# Redesigning a minibinder for the anaerobic ribonucleoside-triphosphate reductase-activating protein

The target is the bacterial anaerobic ribonucleoside-triphosphate reductase-activating protein.

Target sequence: MNFHQYYPIDVVNGPGTRCVLFVSGCVHECRGCYNKSTWRLDSGKHFTQEDEDRIIADLQNTVIPRQGLTLSGGDPLHPQNLSAVRQLLLRVQAQCPGKDVWMWTGYTLGELSAEQQEVTALINVLVDGKFVQELKDPSLIWRGSGNQVIHYLR

Starting binder: NEAALEARFYELAVEINRLLERNPRAKPAEVAAAFPRADLRILVEFLKPYVEGEEARGPEQEHIRQRLAYYRAVRREARRALR

Co-folded model of the target and the binder:
Amino acid sequence: MNFHQYYPIDVVNGPGTRCVLFVSGCVHECRGCYNKSTWRLDSGKHFTQEDEDRIIADLQNTVIPRQGLTLSGGDPLHPQNLSAVRQLLLRVQAQCPGKDVWMWTGYTLGELSAEQQEVTALINVLVDGKFVQELKDPSLIWRGSGNQVIHYLR
Amino acid sequence: NEAALEARFYELAVEINRLLERNPRAKPAEVAAAFPRADLRILVEFLKPYVEGEEARGPEQEHIRQRLAYYRAVRREARRALR
């Protein structure tokens, strides 16, 4: 799995103060989408064990506590990201009790494969759906367009 | 010190986000008016990376672009209030 950006402390990608990982790779063709650079699975940097260890350490930090982890960027549920995302989330569950997980995906909840559902079983909140320019609504929290839904899974 | 100011900034930013979750139509001027002048100074300084292009936090997603635009407006109102 590759990633474009990791923000150890962020306040704009979900509630509270968060760790945020922007993964590479997307199969969605959103008209008006600004994330075209993240569509390639081989874009960005390779996600290593050291990167994963850093995320765990940051989630455990008590000086500036984070509420949780956000997974976004390309698509964390891209089939080629699932193994690395699942491994990270299992560690978060085991080593970061009390931290939530928010995920953005261009897929919809009803279209997820069994393998994708294994990943979403490990998260608290899924924001699903592609950005649709014609449904753009600036009054939506955590969403860009009216077709997107916040699912509280856990 | 700088660490304490940074920690206060994160508390303030989270409070702004909670205000928006309760009232998505809250006006930036109303939000800026909710804080004392010491907190407004922290917001003006520490929002700067979020509203200037060098440290935009995930600008590729529309909901992030909208939040950053809102932060820009809040910072503008805070600067006005501090004059």

Every structure and every change in binding described here was computed, not measured, and any of it could be mistaken.

## 1. Arginine 65 to phenylalanine, arginine 67 to isoleucine

Both arginines sat on the binder's helix 4. Arg65 lay against the target's Tyr34, with its positive charge close to that of the target's Lys136. Arg67 packed against the target's Val12 and Trp142.

The double mutant's affinity probably sank below that of the best design so far, which was still the starting design. Neither replacement was kept.

Phe65 held on to Tyr34 and now covered Lys136, while Ile67 kept both of its old partners. Nearby, however, the binder's Glu62 lost its salt bridge with Lys136. That lost charge pairing may have contributed, though the two replacements were not separated.

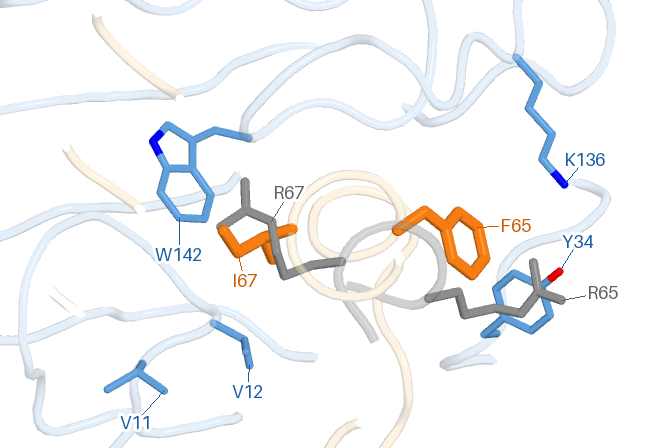
Close-up of arginine 65 to phenylalanine and arginine 67 to isoleucine, with the old side chains in gray, the new ones in orange and the target's Val11, Val12, Tyr34, Lys136 and Trp142 in blue. The close-ups each come from a single predicted structure, whose polar contacts are dashed; some don't hold up in repeat predictions, and the text doesn't count them.

## 2. Glutamate 21 to glutamine, tyrosine 71 to phenylalanine

Glu21, on helix 1, rested against the target's Ile141. Tyr71, on helix 4, packed against Val11 and Val12 of the target.

Target engagement was predicted to be greatly reduced relative to the best design so far, and both replacements were dropped.

Phe71 still covered the two valines, but Gln21 had no lasting contact, and the whole binder settled differently on the target. With the pose moved and two residues changed, the contacts could not say which replacement was responsible.

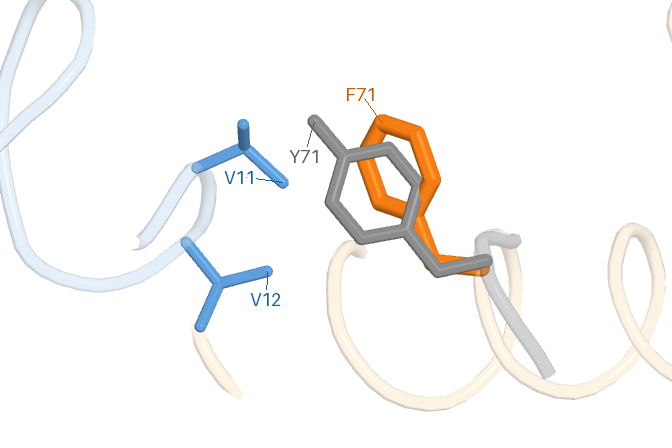
Close-up of tyrosine 71 to phenylalanine near the target's Val11 and Val12, with the old binder laid onto the new pose.

## 3. Tyrosine 50 to asparagine

Tyr50, on helix 3, spread its ring over the target's Val11 and Val12.

When asparagine 50 was modelled, the complex with the target was strongly destabilized. Tyrosine stayed.

Asn50 made no steady contact with the target. The likely reason is that a small, polar side chain could not replace the aromatic surface that had covered two nonpolar valines. The binder's Arg57 also lost its salt bridge with the target's Asp10.

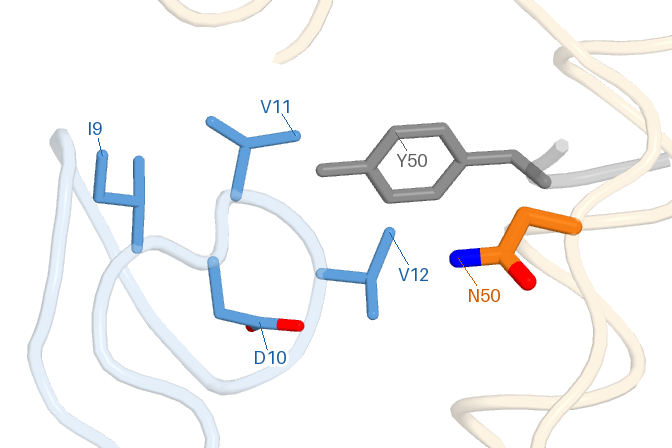
Close-up of tyrosine 50 to asparagine, with the target's Ile9, Asp10, Val11 and Val12.

## 4. Glutamate 6 to aspartate, proline 24 to leucine

Glu6, on helix 1, only grazed the target's Ile64. Pro24, in the loop after that helix, packed against Ser139 and Ile141 of the target.

After both replacements, the binder was expected to show a large loss in affinity relative to the best design so far. Neither was carried forward.

The modelling did not settle on a trustworthy arrangement for this mutant, so its new contacts could not be read. Leucine lacks proline's rigid ring, which may have mattered in the loop, but the paired change to Asp6 left that unproven.

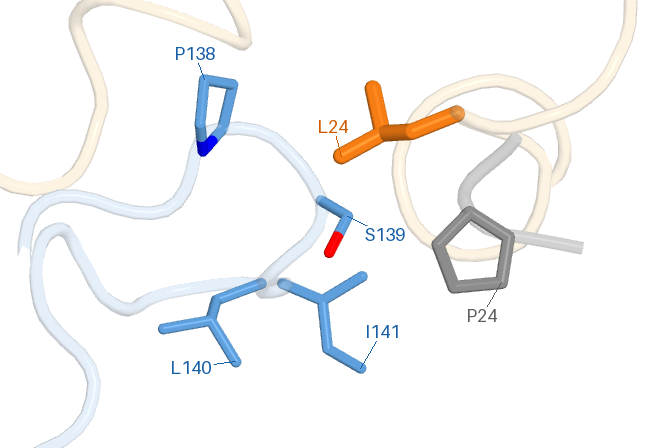
Close-up of proline 24 to leucine, laid onto the earlier design's pose, with the target's Pro138, Ser139, Leu140 and Ile141.

## 5. Glutamate 21 to phenylalanine, tyrosine 71 to valine

This mutant returned to two positions already tried, starting again from Glu21 beside the target's Ile141 and Tyr71 across Val11 and Val12.

Predicted affinity went down, and by a wide margin. The original residues were retained.

Phe21 found no steady partner, and Val71 reached only Val12. The pose shifted too, costing helix 1 several contacts: Tyr10 and Ala13 with the target's Val11, and Val14 with its Gly16. Valine's smaller surface could explain part of the loss, but Phe21 could not be ruled out as a cause.

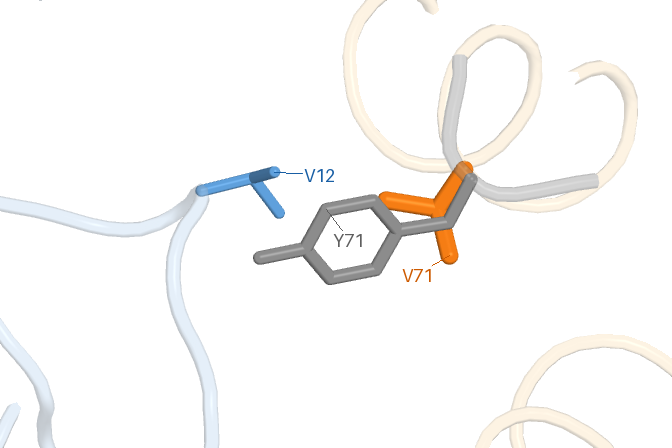
Close-up of tyrosine 71 to valine near the target's Val12, with the old binder laid onto the new pose.

## 6. Glutamate 60 to lysine, histidine 63 to tryptophan

Glu60, in the loop before helix 4, lay against the target's Asn35. His63, near the start of that helix, hydrogen-bonded to the target's Trp104 and packed against Trp104, Trp142 and Arg143.

The double mutant's affinity probably stayed level with that of the best design so far, which was left unchanged.

Trp63 kept the packing and added Val12, but no longer made the hydrogen bond. Its larger aromatic surface may have offset that loss. Lys60 made only marginal contact with Tyr34 and Asn35.

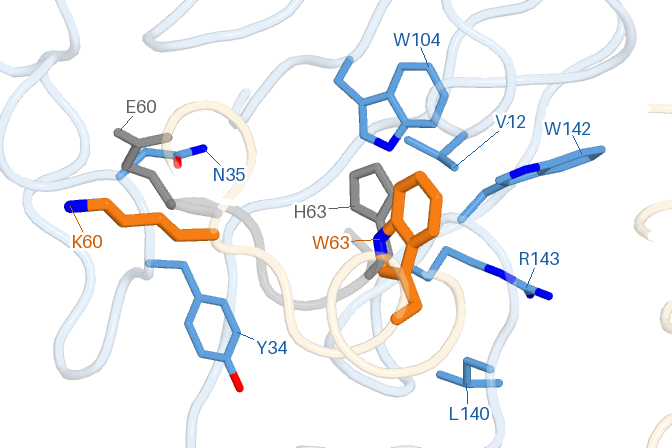
Close-up of histidine 63 to tryptophan and glutamate 60 to lysine, with the target's Val12, Tyr34, Asn35, Trp104, Leu140, Trp142 and Arg143.

## 7. Glutamine 61 to glutamate

Gln61, in the same loop, hydrogen-bonded to the target's Ser72.

The predicted effect on target engagement was negligible, leaving this mutant comparable to the best design so far. Glutamine remained in place.

Glu61 came only lightly against Ser72 and Gly73. The two side chains are nearly the same size, which may be why exchanging a neutral group for a charged one made so little difference here.

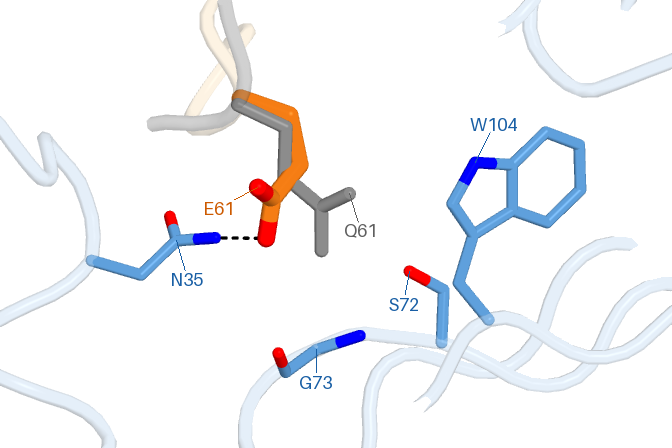
Close-up of glutamine 61 to glutamate, with the target's Asn35, Ser72, Gly73 and Trp104.

## 8. Isoleucine 64 to valine

Ile64, on helix 4, packed against the target's Val12 and Asn13.

When valine 64 was modelled, the complex with the target was stabilized. This replacement was kept, and the mutant became the best design so far.

Val64 is one carbon smaller and touched Val12 and Asn13 only lightly. The contacts therefore did not explain the gain; if anything, they pointed the other way.

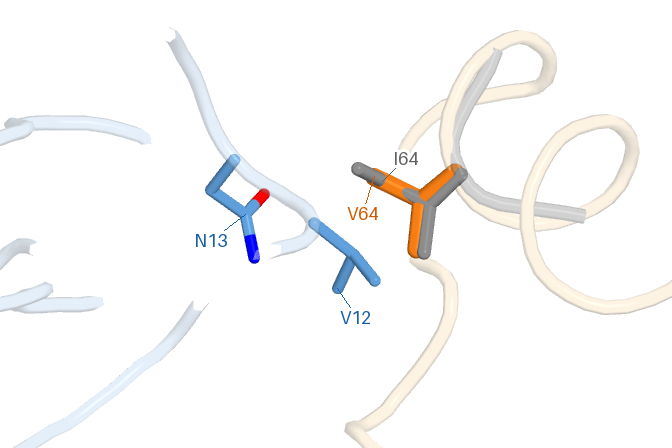
Close-up of isoleucine 64 to valine, with the target's Val12 and Asn13.

## 9. Glutamine 61 to glutamate, glutamine 66 to leucine

In the new background, Gln61 packed against the target's Trp104. Gln66, on helix 4, lay against Pro138 of the target.

After the two replacements, the binder was expected to show parity in affinity with the best design so far. Neither was adopted.

Glu61 stayed on Trp104 and gained a hydrogen bond to Ser72, while Leu66 kept its place on Pro138. Proline offers a nonpolar surface that either side chain can cover, which may be why leucine cost little.

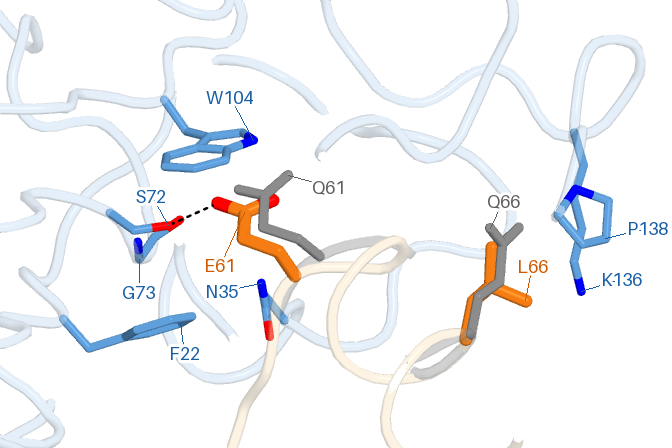
Close-up of glutamine 61 to glutamate and glutamine 66 to leucine, with the target's Phe22, Asn35, Ser72, Gly73, Trp104, Lys136 and Pro138.

## 10. Tyrosine 10 to glutamate

Tyr10, on helix 1, packed against the target's Ile9, Thr17 and Ile64.

Predicted affinity fell sharply, and tyrosine 10 was restored.

Glu10 hydrogen-bonded to Thr17 but left both isoleucines. A charged side chain is poorly suited to a nonpolar patch, and one new polar contact probably did not make up for the lost aromatic packing.

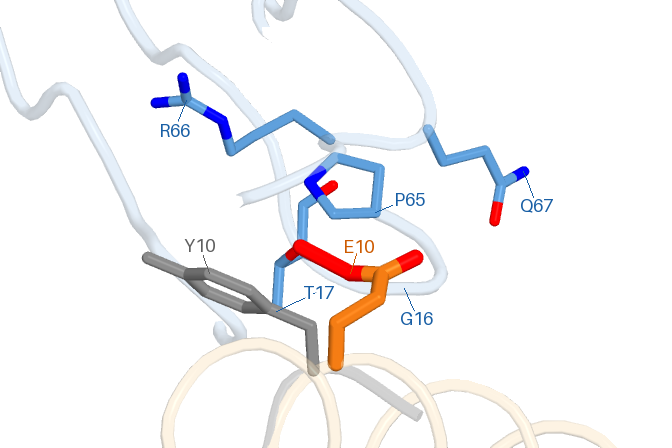
Close-up of tyrosine 10 to glutamate, with the old binder laid onto the new pose and the target's Gly16, Thr17, Pro65, Arg66 and Gln67.

## 11. Tyrosine 71 to phenylalanine

Here the helix 4 replacement from the second mutant was tried alone, on the design carrying Val64. Tyr71 again covered the target's Val11 and Val12.

The mutant's affinity probably stayed level with that of the best design so far. Tyrosine was kept.

Phe71 still packed against Val12, though no longer against Val11. Losing the hydroxyl group seemed to matter little as long as the aromatic ring remained.

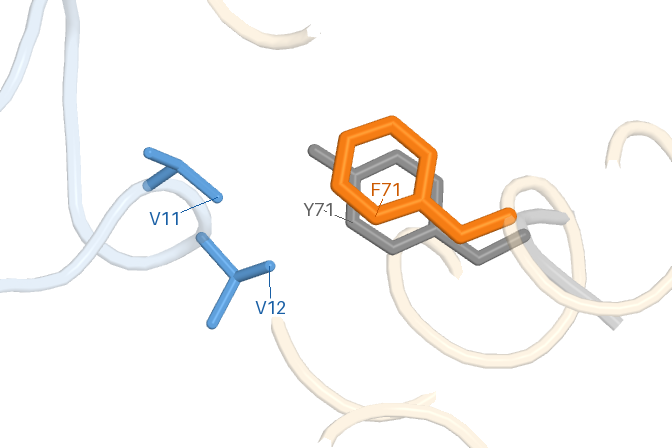
Close-up of tyrosine 71 to phenylalanine, with the target's Val11 and Val12.

## 12. Tyrosine 10 to histidine, glutamate 60 to tyrosine

Tyr10 was again packed against Ile9, Thr17 and Ile64 of the target. Glu60 now lay against Phe22, Thr38 and Gly73, with a hydrogen bond to Thr38.

Target engagement was predicted to be reduced relative to the best design so far, so both replacements were set aside.

His10 kept Ile9 and Thr17 but lost Ile64, as might be expected of a smaller, more polar ring. Tyr60 moved to Tyr7 and formed a hydrogen bond from its own backbone to Asn35. The share of each replacement in the loss remained unknown.

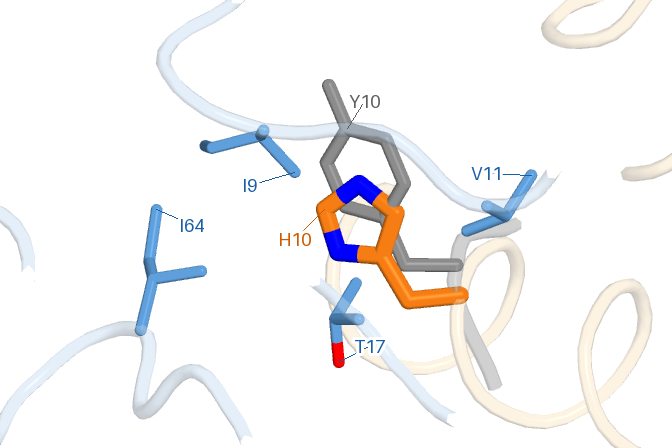
Close-up of tyrosine 10 to histidine, with the target's Ile9, Val11, Thr17 and Ile64.

## 13. Valine 14 to glutamate, arginine 57 to asparagine

Val14, on helix 1, packed against the target's Gly16. Arg57, on helix 3, lay over Tyr7 and Val12 and formed a salt bridge with Asp10.

When the pair was modelled, the complex with the target was strongly destabilized. Neither replacement went forward.

Glu14 kept Gly16 and gained hydrogen bonds to Thr17, including one to its backbone. Asn57 merely grazed Tyr7. Asparagine is shorter and uncharged, so it could not replace arginine's salt bridge, a plausible but unisolated cause.

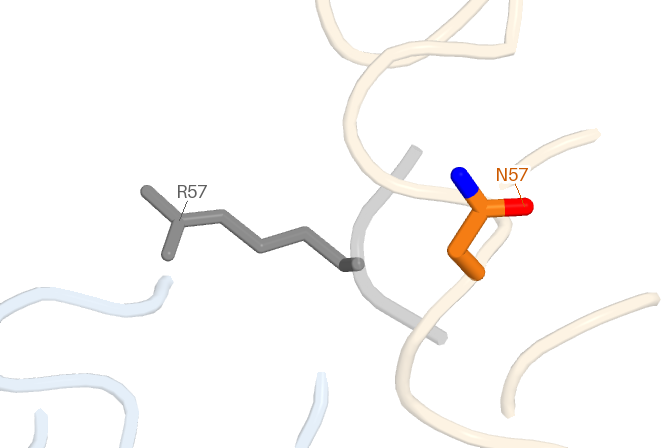
Close-up of arginine 57 to asparagine, with the old binder laid onto the new pose and no target residue near enough to be drawn.

## 14. Arginine 57 to methionine, glutamate 62 to aspartate

Arg57 made the same contacts as before. Glu62, on helix 4, packed against the target's Phe131 and Gly144 and formed a salt bridge with Lys136.

After these replacements, the binder was expected to show a large loss in affinity relative to the best design so far. Both original residues were retained.

Met57 still covered Tyr7, but lost Val12 and, having no charge, the salt bridge with Asp10. Asp62 kept Phe131 and the salt bridge with Lys136, but not Gly144. Either change could have contributed.

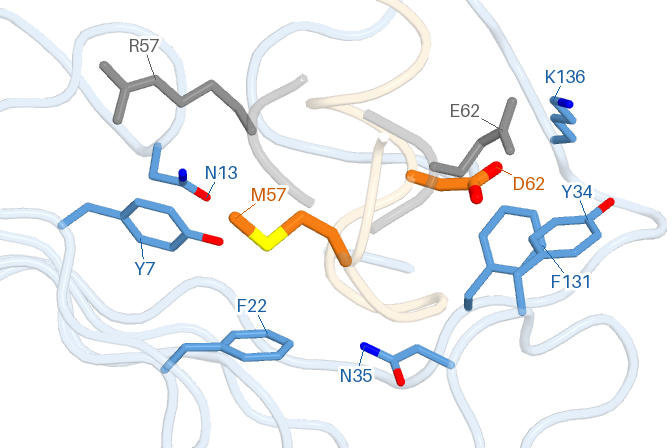
Close-up of arginine 57 to methionine and glutamate 62 to aspartate, with the old binder laid onto the new pose and the target's Tyr7, Asn13, Phe22, Tyr34, Asn35, Phe131 and Lys136.

## 15. Arginine 67 to alanine

Arg67, on helix 4, packed against the target's Val12 and Trp142.

Predicted affinity went down by a large amount, and arginine was kept.

Ala67 scarcely met Val12 and lost Trp142 entirely. The probable reason is size: alanine is too short to cover what arginine's long side chain had covered.

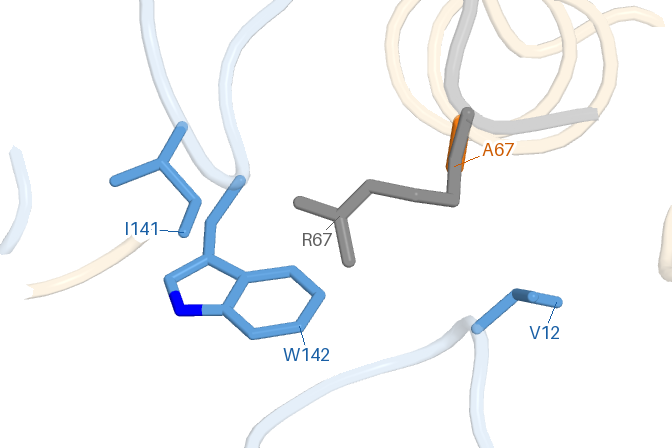
Close-up of arginine 67 to alanine, with the target's Val12, Ile141 and Trp142.

## 16. Glutamate 6 to leucine, glutamate 54 to tyrosine

Glu6, on helix 1, and Glu54, on helix 3, both lacked steady contact with the target.

The double mutant's affinity probably rose above that of the best design so far. Both replacements were kept.

Leu6 still touched nothing steadily. Tyr54 packed against Tyr7 and Val12 and hydrogen-bonded to Asp10 and Asn13, while Arg57 gave up its salt bridge with Asp10. An aromatic side chain with a hydroxyl group suits such a mixed surface, but the pair was never split, so Leu6 may also have helped.

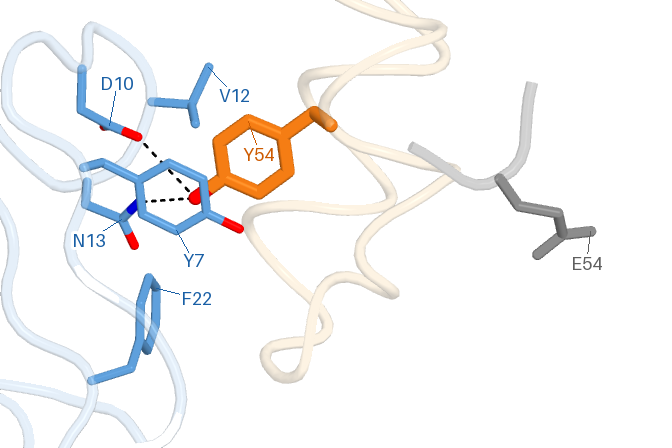
Close-up of glutamate 54 to tyrosine, with the old binder laid onto the new pose and the target's Tyr7, Asp10, Val12, Asn13 and Phe22.

## The best design overall

The last mutant was the best overall. It carried leucine 6, tyrosine 54 and valine 64, and its predicted affinity was far above that of the starting design.

Final binder: NEAALLARFYELAVEINRLLERNPRAKPAEVAAAFPRADLRILVEFLKPYVEGYEARGPEQEHVRQRLAYYRAVRREARRALR

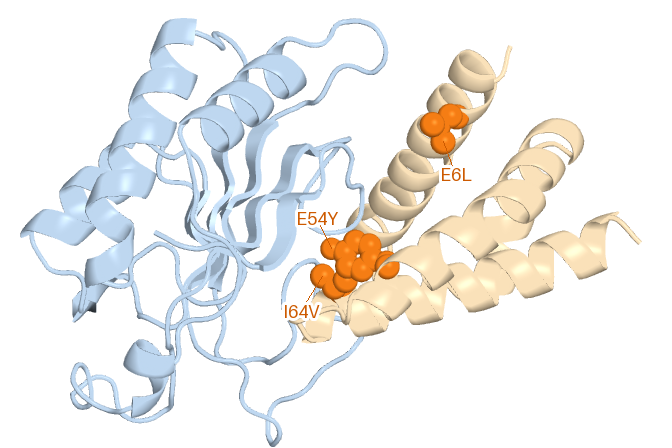
The whole final complex, with the target in pale blue, the binder in pale orange and the side chains that differ from the start as orange spheres.

## What this target wants from a binder

The predictions favor aromatic side chains over the target's nonpolar stretch from Ile9 to Val12. Tyr10 and Tyr50 appear to carry much of this contact: glutamate at 10 and asparagine at 50 each brought a large predicted loss on their own. At 71, phenylalanine alone served about as well as tyrosine, so the ring seems to matter more than the hydroxyl group. Tyrosine at 54 looks promising beside Tyr7, Asp10, Val12 and Asn13, although it was tested only together with Leu6.

Position 67 favors a long side chain that covers Val12 and Trp142; alanine is best avoided. Arginine at 57 and glutamate at 62 seem worth keeping, the latter for its pairing with Lys136, but the evidence comes from combined replacements. Arg57's salt bridge with Asp10 is not indispensable, since the best design lacks it. Glu21 and Pro24 also merit caution, as mutants changing them fared badly, always with a second replacement present.

Other places are more forgiving. Position 61 accepted glutamine or glutamate, and leucine at 66 and tryptophan at 63 were tolerated in pairs. Valine at 64 was favored for reasons the contacts do not show, a reminder that more contact does not always mean better predicted binding.